# Fitting a minibinder to a CAP-Gly domain-containing protein

The surface this minibinder covers on its target, a CAP-Gly domain-containing protein, runs from a largely hydrophobic helix, across a short helix and strand, to arginine-bearing loops.

Target sequence: MYMWLLLQVLNKVLQVGDRCEVRVRGATARRGVVSFKGETKFREGIWIGITYDLPVGKNDGAVAGERYFQCADKHGGFVRPVDVETGDFPPLEDDMDEI

Starting binder: SKKEEVLKALEEGKEMVKIMKPILYKQTLADLIKENEEEEEEEGYVEHLSREELEQIAYEAVQRLVRQLRKGLYLIAREELEKVEKEEKQQ

A model of the two together, with the target as the first chain:
Amino acid sequence: MYMWLLLQVLNKVLQVGDRCEVRVRGATARRGVVSFKGETKFREGIWIGITYDLPVGKNDGAVAGERYFQCADKHGGFVRPVDVETGDFPPLEDDMDEI
Amino acid sequence: SKKEEVLKALEEGKEMVKIMKPILYKQTLADLIKENEEEEEEEGYVEHLSREELEQIAYEAVQRLVRQLRKGLYLIAREELEKVEKEEKQQ
Repeated sequence: MYMWLLLQVLNKVLQVGDRCEVRVRGATARRGVVSFKGETKFREGIWIGITYDLPVGKNDGAVAGERYFQCADKHGGFVRPVDVETGDFPPLEDDMDEI
Repeated sequence: SKKEEVLKALEEGKEMVKIMKPILYKQTLADLIKENEEEEEEEGYVEHLSREELEQIAYEAVQRLVRQLRKGLYLIAREELEKVEKEEKQQ
């Protein structure tokens, strides 16, 4: 009951298409777009699929032969809801592109 | 009234988040500890951090999650109140 209700509340602020900022294990924040939410076959629990603005991810939206979303290779990643904050997070400047 | 029911649900939701905060912290920390001690199927998330570092990471992550949950509760309540007001004006 409580976990289902928490997921409904969280669903209001974590929607596919939302801009987001992601921090995993205290790593530097990365920005992208929420591209998937739900259960997966590779590990139990709720996962959030992210399409990162930069090639800082691990995949292209598929893991172990199962596709959850589609993006450019190395732009995709899967994280837990606690790692994701949505909101006004425009793409960060890329130093390589600024030259 | 339906408006009173929505406001009561919002207050219950706020209390639920407050009660769940320590539970979410404990679960988040447990997951971090497990991941810190085991090989992960996805590289880039495996670093051996101290217990103090993991606790701080879990605390900050849960603070962000709680902020988002409270925002979600507000949005749900606002939408429900708008629906109730629209229905009352149409009847």

The binder has two helices joined by a loop. At the start, its helix 1 touches target Y2, L5, L6 and R25, while helix 2 reaches from target R25 past V82 and E85 to V9 and K12.

All structures and binding changes here are computed, with no measurement to confirm them. Each mutant is compared with the reference, the best design so far. Substitutions always belong to the binder.

## 1. E43K, L65V, G72W, I76K

In helix 2, L65 rests on target V82, I76 meets target V9 and K12, and G72 grazes the target helix. Binder loop residue E43 has no steady partner. Do these substitutions cost affinity? Yes, predicted affinity falls. No reliable pose emerges, leaving the cause open.

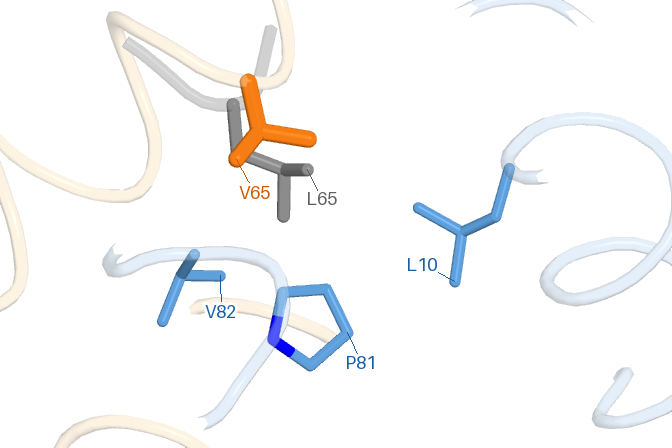
L65V beside target L10, P81 and V82, with the old side chain gray, the new one orange and target residues blue. These views use one predicted model apiece and draw its polar contacts as dashes; only those that persist from model to model count as bonds in the text.

## 2. E40H, E41D, E43K

These binder loop glutamates lack lasting target contacts. Is replacing them an upgrade? No, the prediction is a sideways move. Their replacements find no partners either, which probably explains it.

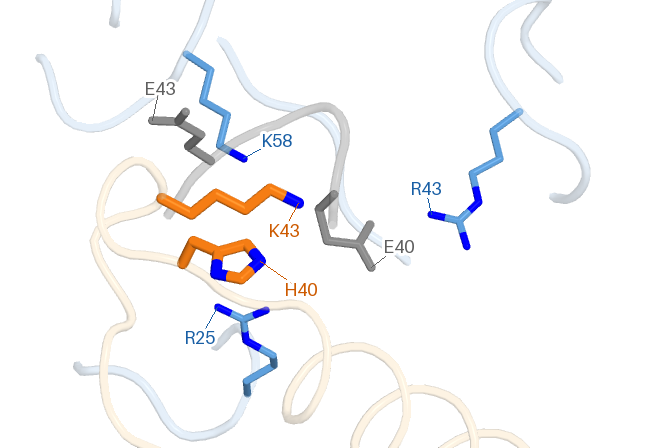
E43K and E40H with target R25, R43 and K58.

## 3. E40Q, G72E, E79R

Binder E40 is free, G72 lies beside the target helix, and E79 forms a salt bridge with target K12. What is the expected effect? Binding should diminish. The pose is uncertain, but arginine might repel target K12, and glutamate might suit the neighboring valines poorly.

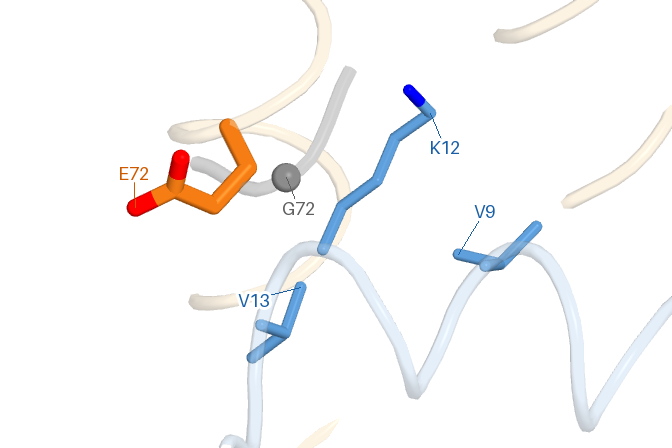
G72E with target V9, K12 and V13.

## 4. Y45D, I57V, A61D, K71T

Binder Y45 has no steady partner. Along helix 2, I57 meets target R25 and G26, A61 grazes target V82, and K71 touches target V13. Do we lose affinity? Yes, it is predicted to fall. Without a dependable pose, a penalty for charge beside hydrophobic target V82 is only a guess.

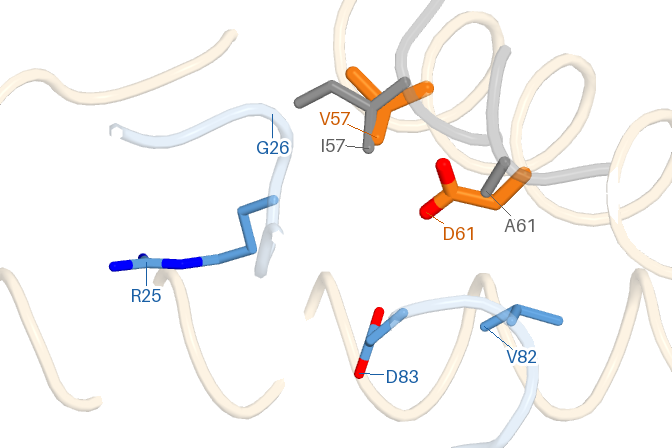
I57V and A61D with target R25, G26, V82 and D83.

## 5. L65Y

L65, in helix 2, rests against target V82. Is tyrosine an upgrade? Yes, it is a predicted upgrade, and this mutant becomes the reference. Y65 reaches target L10 and P81 as well as V82, so its larger ring probably fills the hydrophobic space between the target helices better. Elsewhere, binder E38 pairs with target R43, while binder K71 leaves target V13.

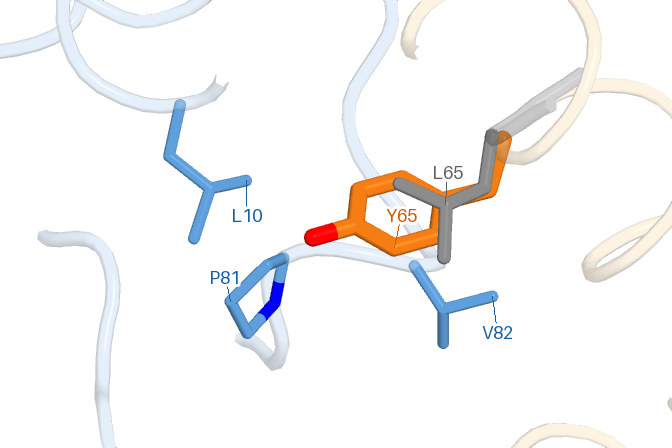
L65Y with target L10, P81 and V82.

## 6. E12M

In the reference, E12 of helix 1 touches and hydrogen-bonds to target Y2. What should methionine do to binding? Essentially no effect is expected. M12 has no lasting contact, suggesting that this interaction is dispensable.

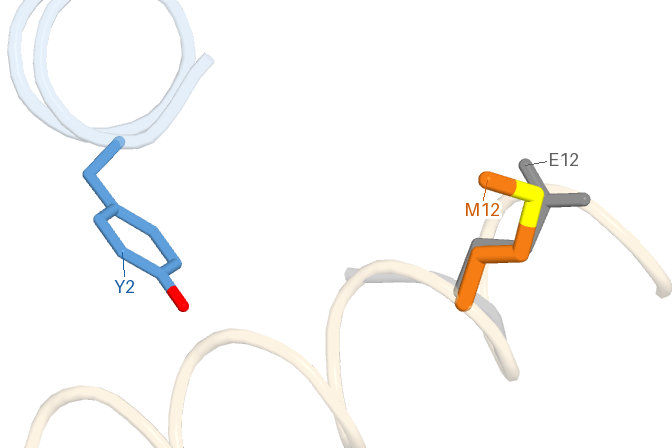
E12M with target Y2.

## 7. D31E

D31, in helix 1, forms a salt bridge with target R80. If we lengthen it, do we lose affinity? No, predicted affinity is kept, and the reference stands. E31 preserves the bridge, which apparently tolerates either length.

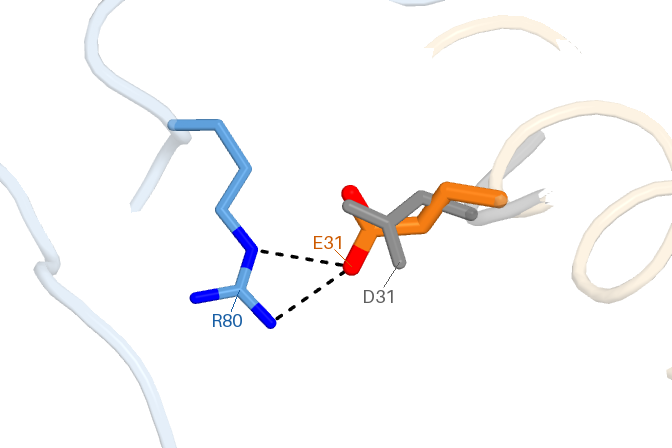
D31E with target R80.

## 8. Y65T

Binder Y65 lies against target L10, P81 and V82. Is threonine an upgrade? No, it is a predicted downgrade. T65 only brushes target L6 and V82 and is probably too short to fill the space. Salt bridges to target R43 and R80 also disappear.

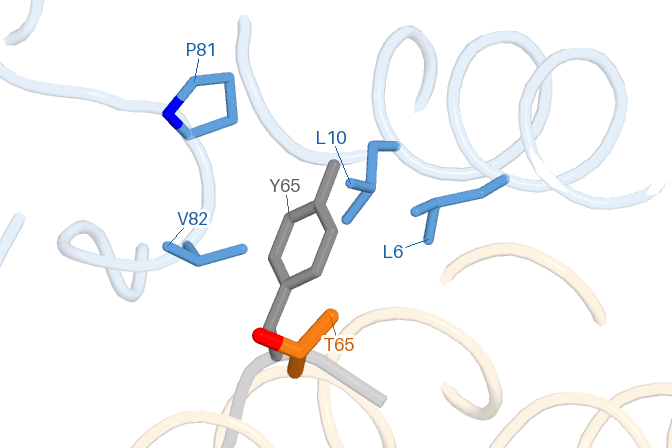
Y65T with target L6, L10, P81 and V82.

## 9. E12R, E35Q, N36H, Q68E

Binder E12 and N36 hydrogen-bond to target Y2 and R25 respectively, and binder E35 skims target R25 and R43. In helix 2, Q68 hydrogen-bonds to the backbone of target V84 and T86. What effect is expected? Binding should diminish greatly. No trustworthy pose results. Glutamate lacks glutamine's hydrogen-bond donor, a plausible problem, although no substitution is isolated.

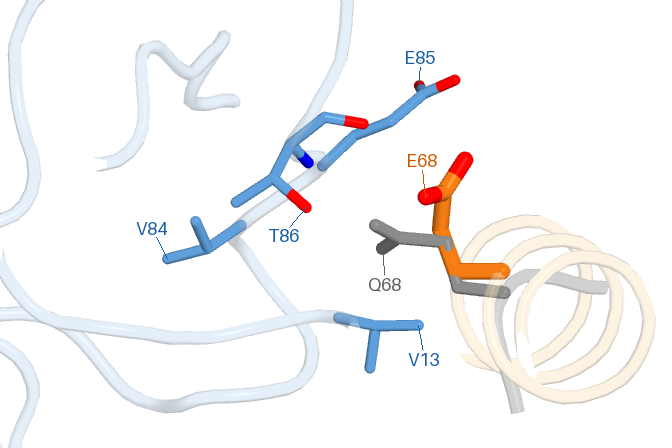
Q68E with target V13, V84, E85 and T86.

## 10. Y65I

Binder Y65 spans target L10, P81 and V82. If we use isoleucine, do we lose affinity? Yes, computed affinity falls. The binder cannot be placed reliably, but the outcome suggests that hydrophobicity cannot replace the ring's reach.

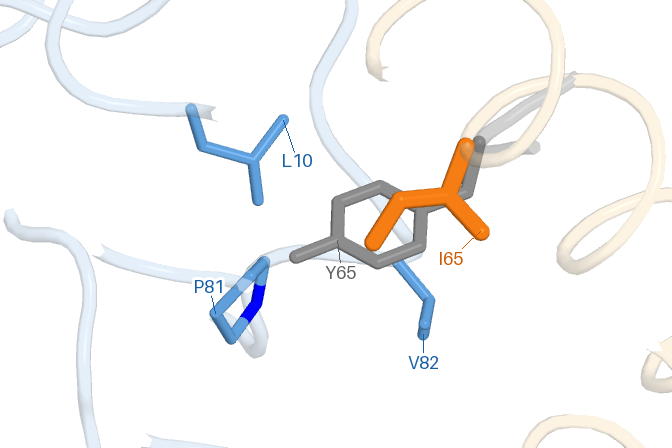
Y65I with target L10, P81 and V82.

## 11. A9N, D31N, E42W

In helix 1, A9 grazes target L5 and D31 pairs with target R80. Binder loop residue E42 is unengaged. Is this mutant an upgrade? Yes, it is predicted to bind better and becomes the reference.

W42 settles against target F42, R43 and W47, whereas N9 has no steady contact and N31 gives up the salt bridge. Tryptophan suits aromatic and arginine neighbors, so it plausibly contributes, though it is not tested alone.

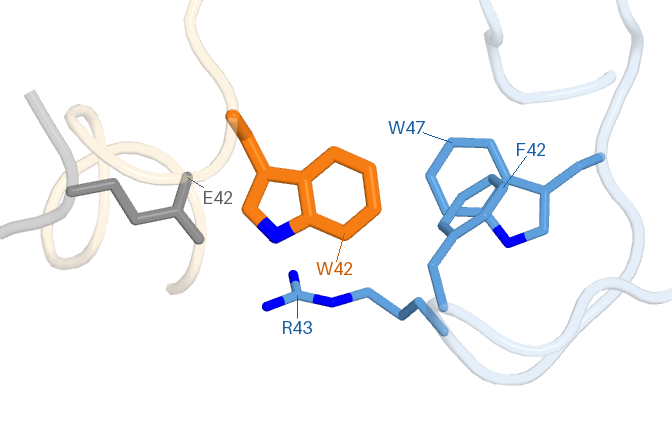
E42W with target F42, R43 and W47, the old binder overlaid on the new pose.

## 12. L32V, Y45F, Y65I, L75I

Binder L32 touches target R25, and binder Y65 now meets target L6, L10, P81 and V82. Binder Y45 and L75 make only glancing contacts. What should happen to binding? It is expected to weaken sharply. I65 keeps only target L10 and V82, V32 and F45 disengage, and I75 meets target K12. Binder Q68 loses its bonds to the target backbone, so several losses may add up.

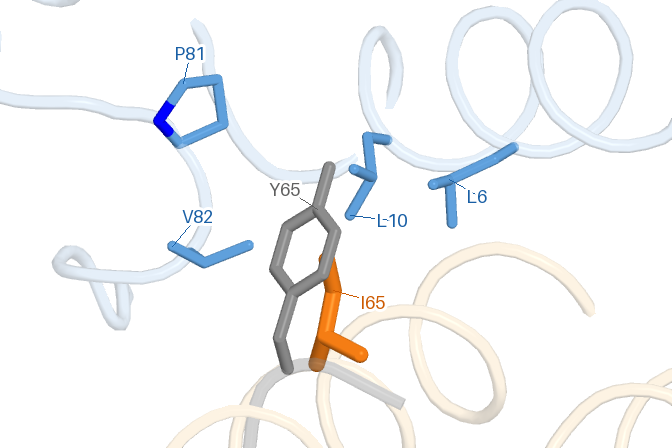
Y65I with target L6, L10, P81 and V82.

## 13. E40L

E40, in the binder loop, has no stable partner. Does leucine cost affinity? No, predicted affinity rises, making this the reference. L40 merely brushes target R43 and K58, which hardly explains the gain. The loop may settle better, since backbone hydrogen bonds appear from binder E35 and E41 to target R25 and N59 respectively.

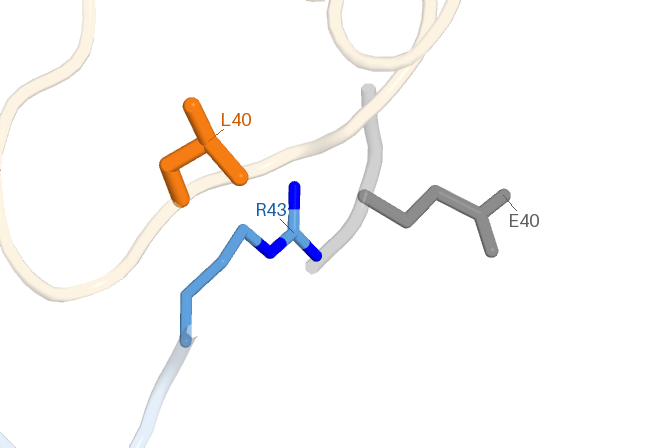
E40L with target R43, the old binder overlaid on the new pose.

## 14. G13S, K21A, E41P

In helix 1, G13 grazes target L5 and K21 is free. Binder E41 engages target N59, V63 and A64. Is this an upgrade? No, it is a predicted sideways move and is not kept. S13 rests on target L5, while P41 retains target N59 and V63 but loses A64. These small changes may cancel.

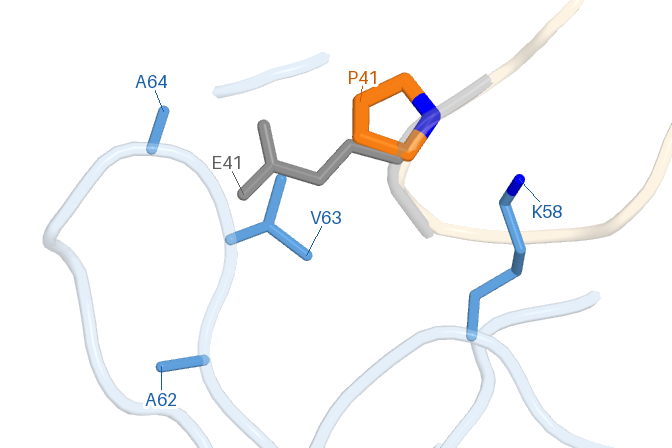
E41P with target K58, A62, V63 and A64.

## 15. M20I, E39A, E43Q

M20, in helix 1, covers target Y2 and L6. In the binder loop, E39 pairs with target K58 and E43 touches target V24. What is the expected effect? Binding should diminish. I20 retains only target L6, and A39 and Q43 lose their partners. Reduced packing and lost negative charge could both matter.

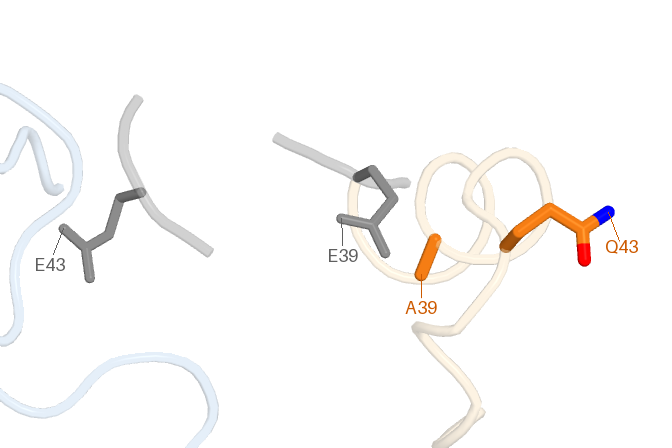
E43Q and E39A, the old binder overlaid on the new pose, with no target residue near enough to draw.

## 16. E43S

Binder E43 leans on target V24. If we shorten it to serine, do we lose affinity? Yes, modelled affinity falls. S43 only skims target R25 and K58, and binder E35 and E41 lose bonds to target R43 and N59 respectively. Glutamate may help seat the loop, a role it apparently lacks in mutant 2, where position 43 is unengaged.

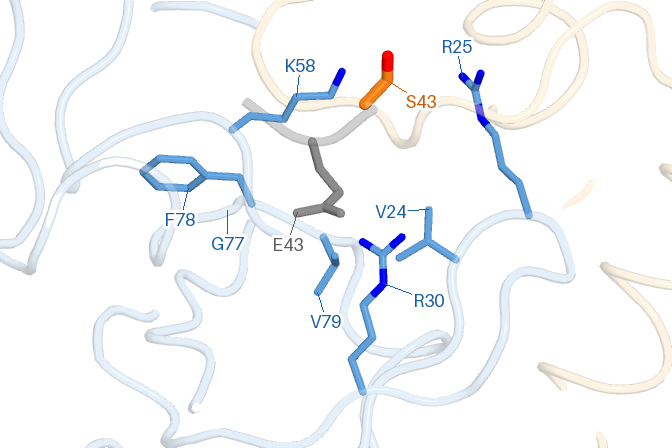
E43S with nearby target residues including V24, R25, R30 and K58.

## 17. K34A, G72L, I76Q

Binder K34 sits near the similarly charged target R43. Binder G72 skirts the target helix, and binder I76 rests on target K12. Is this an upgrade? No, it is a large predicted downgrade. A34 removes the like-charge pairing and L72 meets target V13, but Q76 scarcely reaches target K12 and binder Y65 loses target L10. Bulk at position 72 may push the helices apart, though this is not isolated.

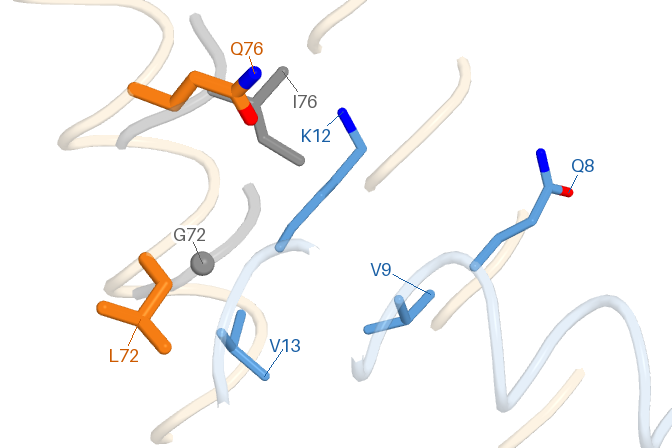
I76Q and G72L with target Q8, V9, K12 and V13.

## 18. G13S, G44Q, Y45E, L69I

Binder G13 and G44 lightly touch target L5 and K58 respectively. Binder Y45 has a backbone hydrogen bond with target R25 and touches A27, while L69 of helix 2 meets target V9. What effect is expected? Binding should strengthen, and this mutant becomes the reference.

E45 forms a salt bridge with target K58, Q44 makes a backbone hydrogen bond with target R25, and I69 reaches target L6 as well as V9. S13 remains peripheral. Charge matching and packing may share the credit.

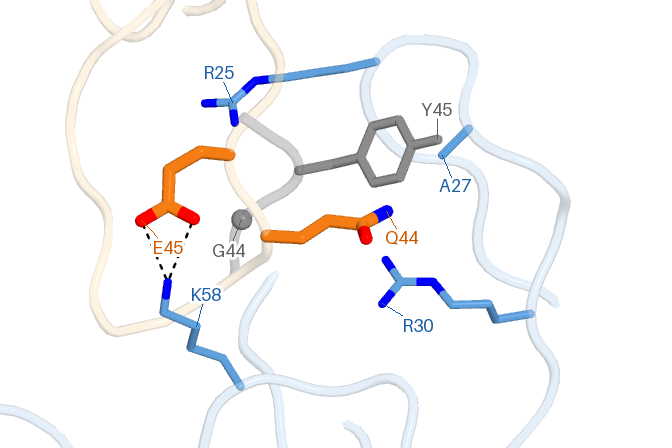
Y45E and G44Q with target R25, A27, R30 and K58.

## 19. I19V, N31K, L40I, E41T

Binder I19 and N31 rest on target Y2 and R80, while binder L40 and E41 make backbone hydrogen bonds with target K58 and N59. Do we lose affinity? Yes, predicted affinity falls. V19, I40 and T41 disengage, and K31 only grazes target R80 and D83. Lysine may repel that arginine, and side chains that branch near the backbone may reshape the loop.

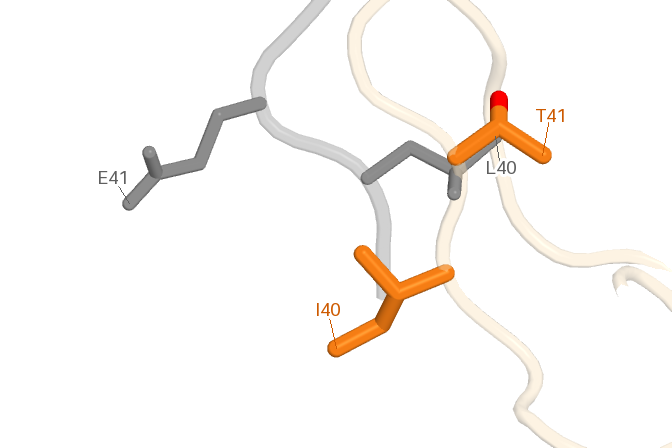
E41T and L40I, the old binder overlaid on the new pose, with no target residue near enough to draw.

## The resulting design

Mutant 18 is the best overall and is predicted to bind far better than the start, with a confidently modelled interface. It carries A9N, G13S, D31N, E40L, E42W, G44Q, Y45E, L65Y and L69I.

Final binder: SKKEEVLKNLEESKEMVKIMKPILYKQTLANLIKENEEELEWEQEVEHLSREELEQIAYEAVQRYVRQIRKGLYLIAREELEKVEKEEKQQ

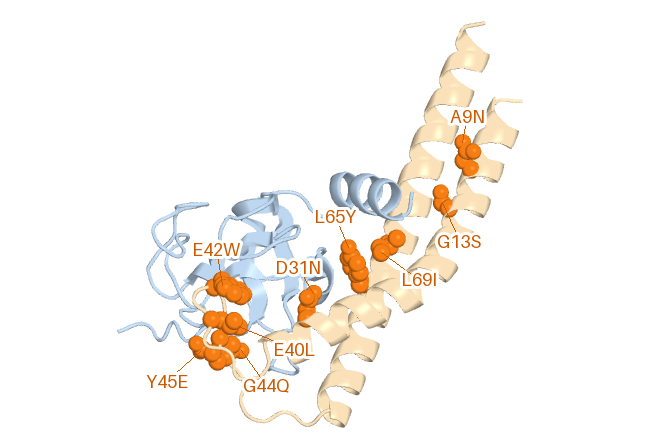
The whole complex, with the target pale blue, the binder pale orange and side chains that differ from the start as orange spheres.

## What this target wants

On helix 2, the predictions favor tyrosine at position 65 against target L10, P81 and V82. Leucine, isoleucine and threonine all fare worse. The best model also keeps Q68 for hydrogen bonds to the target strand, hydrophobic I69 and I76 along the target helix, and acidic E79 opposite target K12. On helix 1, hydrophobic M16, I19, M20 and I23 cover target Y2, L5 and L6.

In and beside the binder loop, the predictions favor an aromatic residue among acidic ones. W42 lies against target F42, R43, W47 and F78, while binder E35, E38, E43 and E45 complement the basic surface of target R25, R30, R43, K58 and R80. Acid is not preferred everywhere, since leucine outperforms glutamate at position 40.

The predictions argue most directly against shrinking binder Y65 or shortening E43 once the loop is engaged. They also caution against bulk at binder position 72, acid at 68, polar residues at 76 and positive charge at 31 or 79, although those warnings rest only on combined substitutions.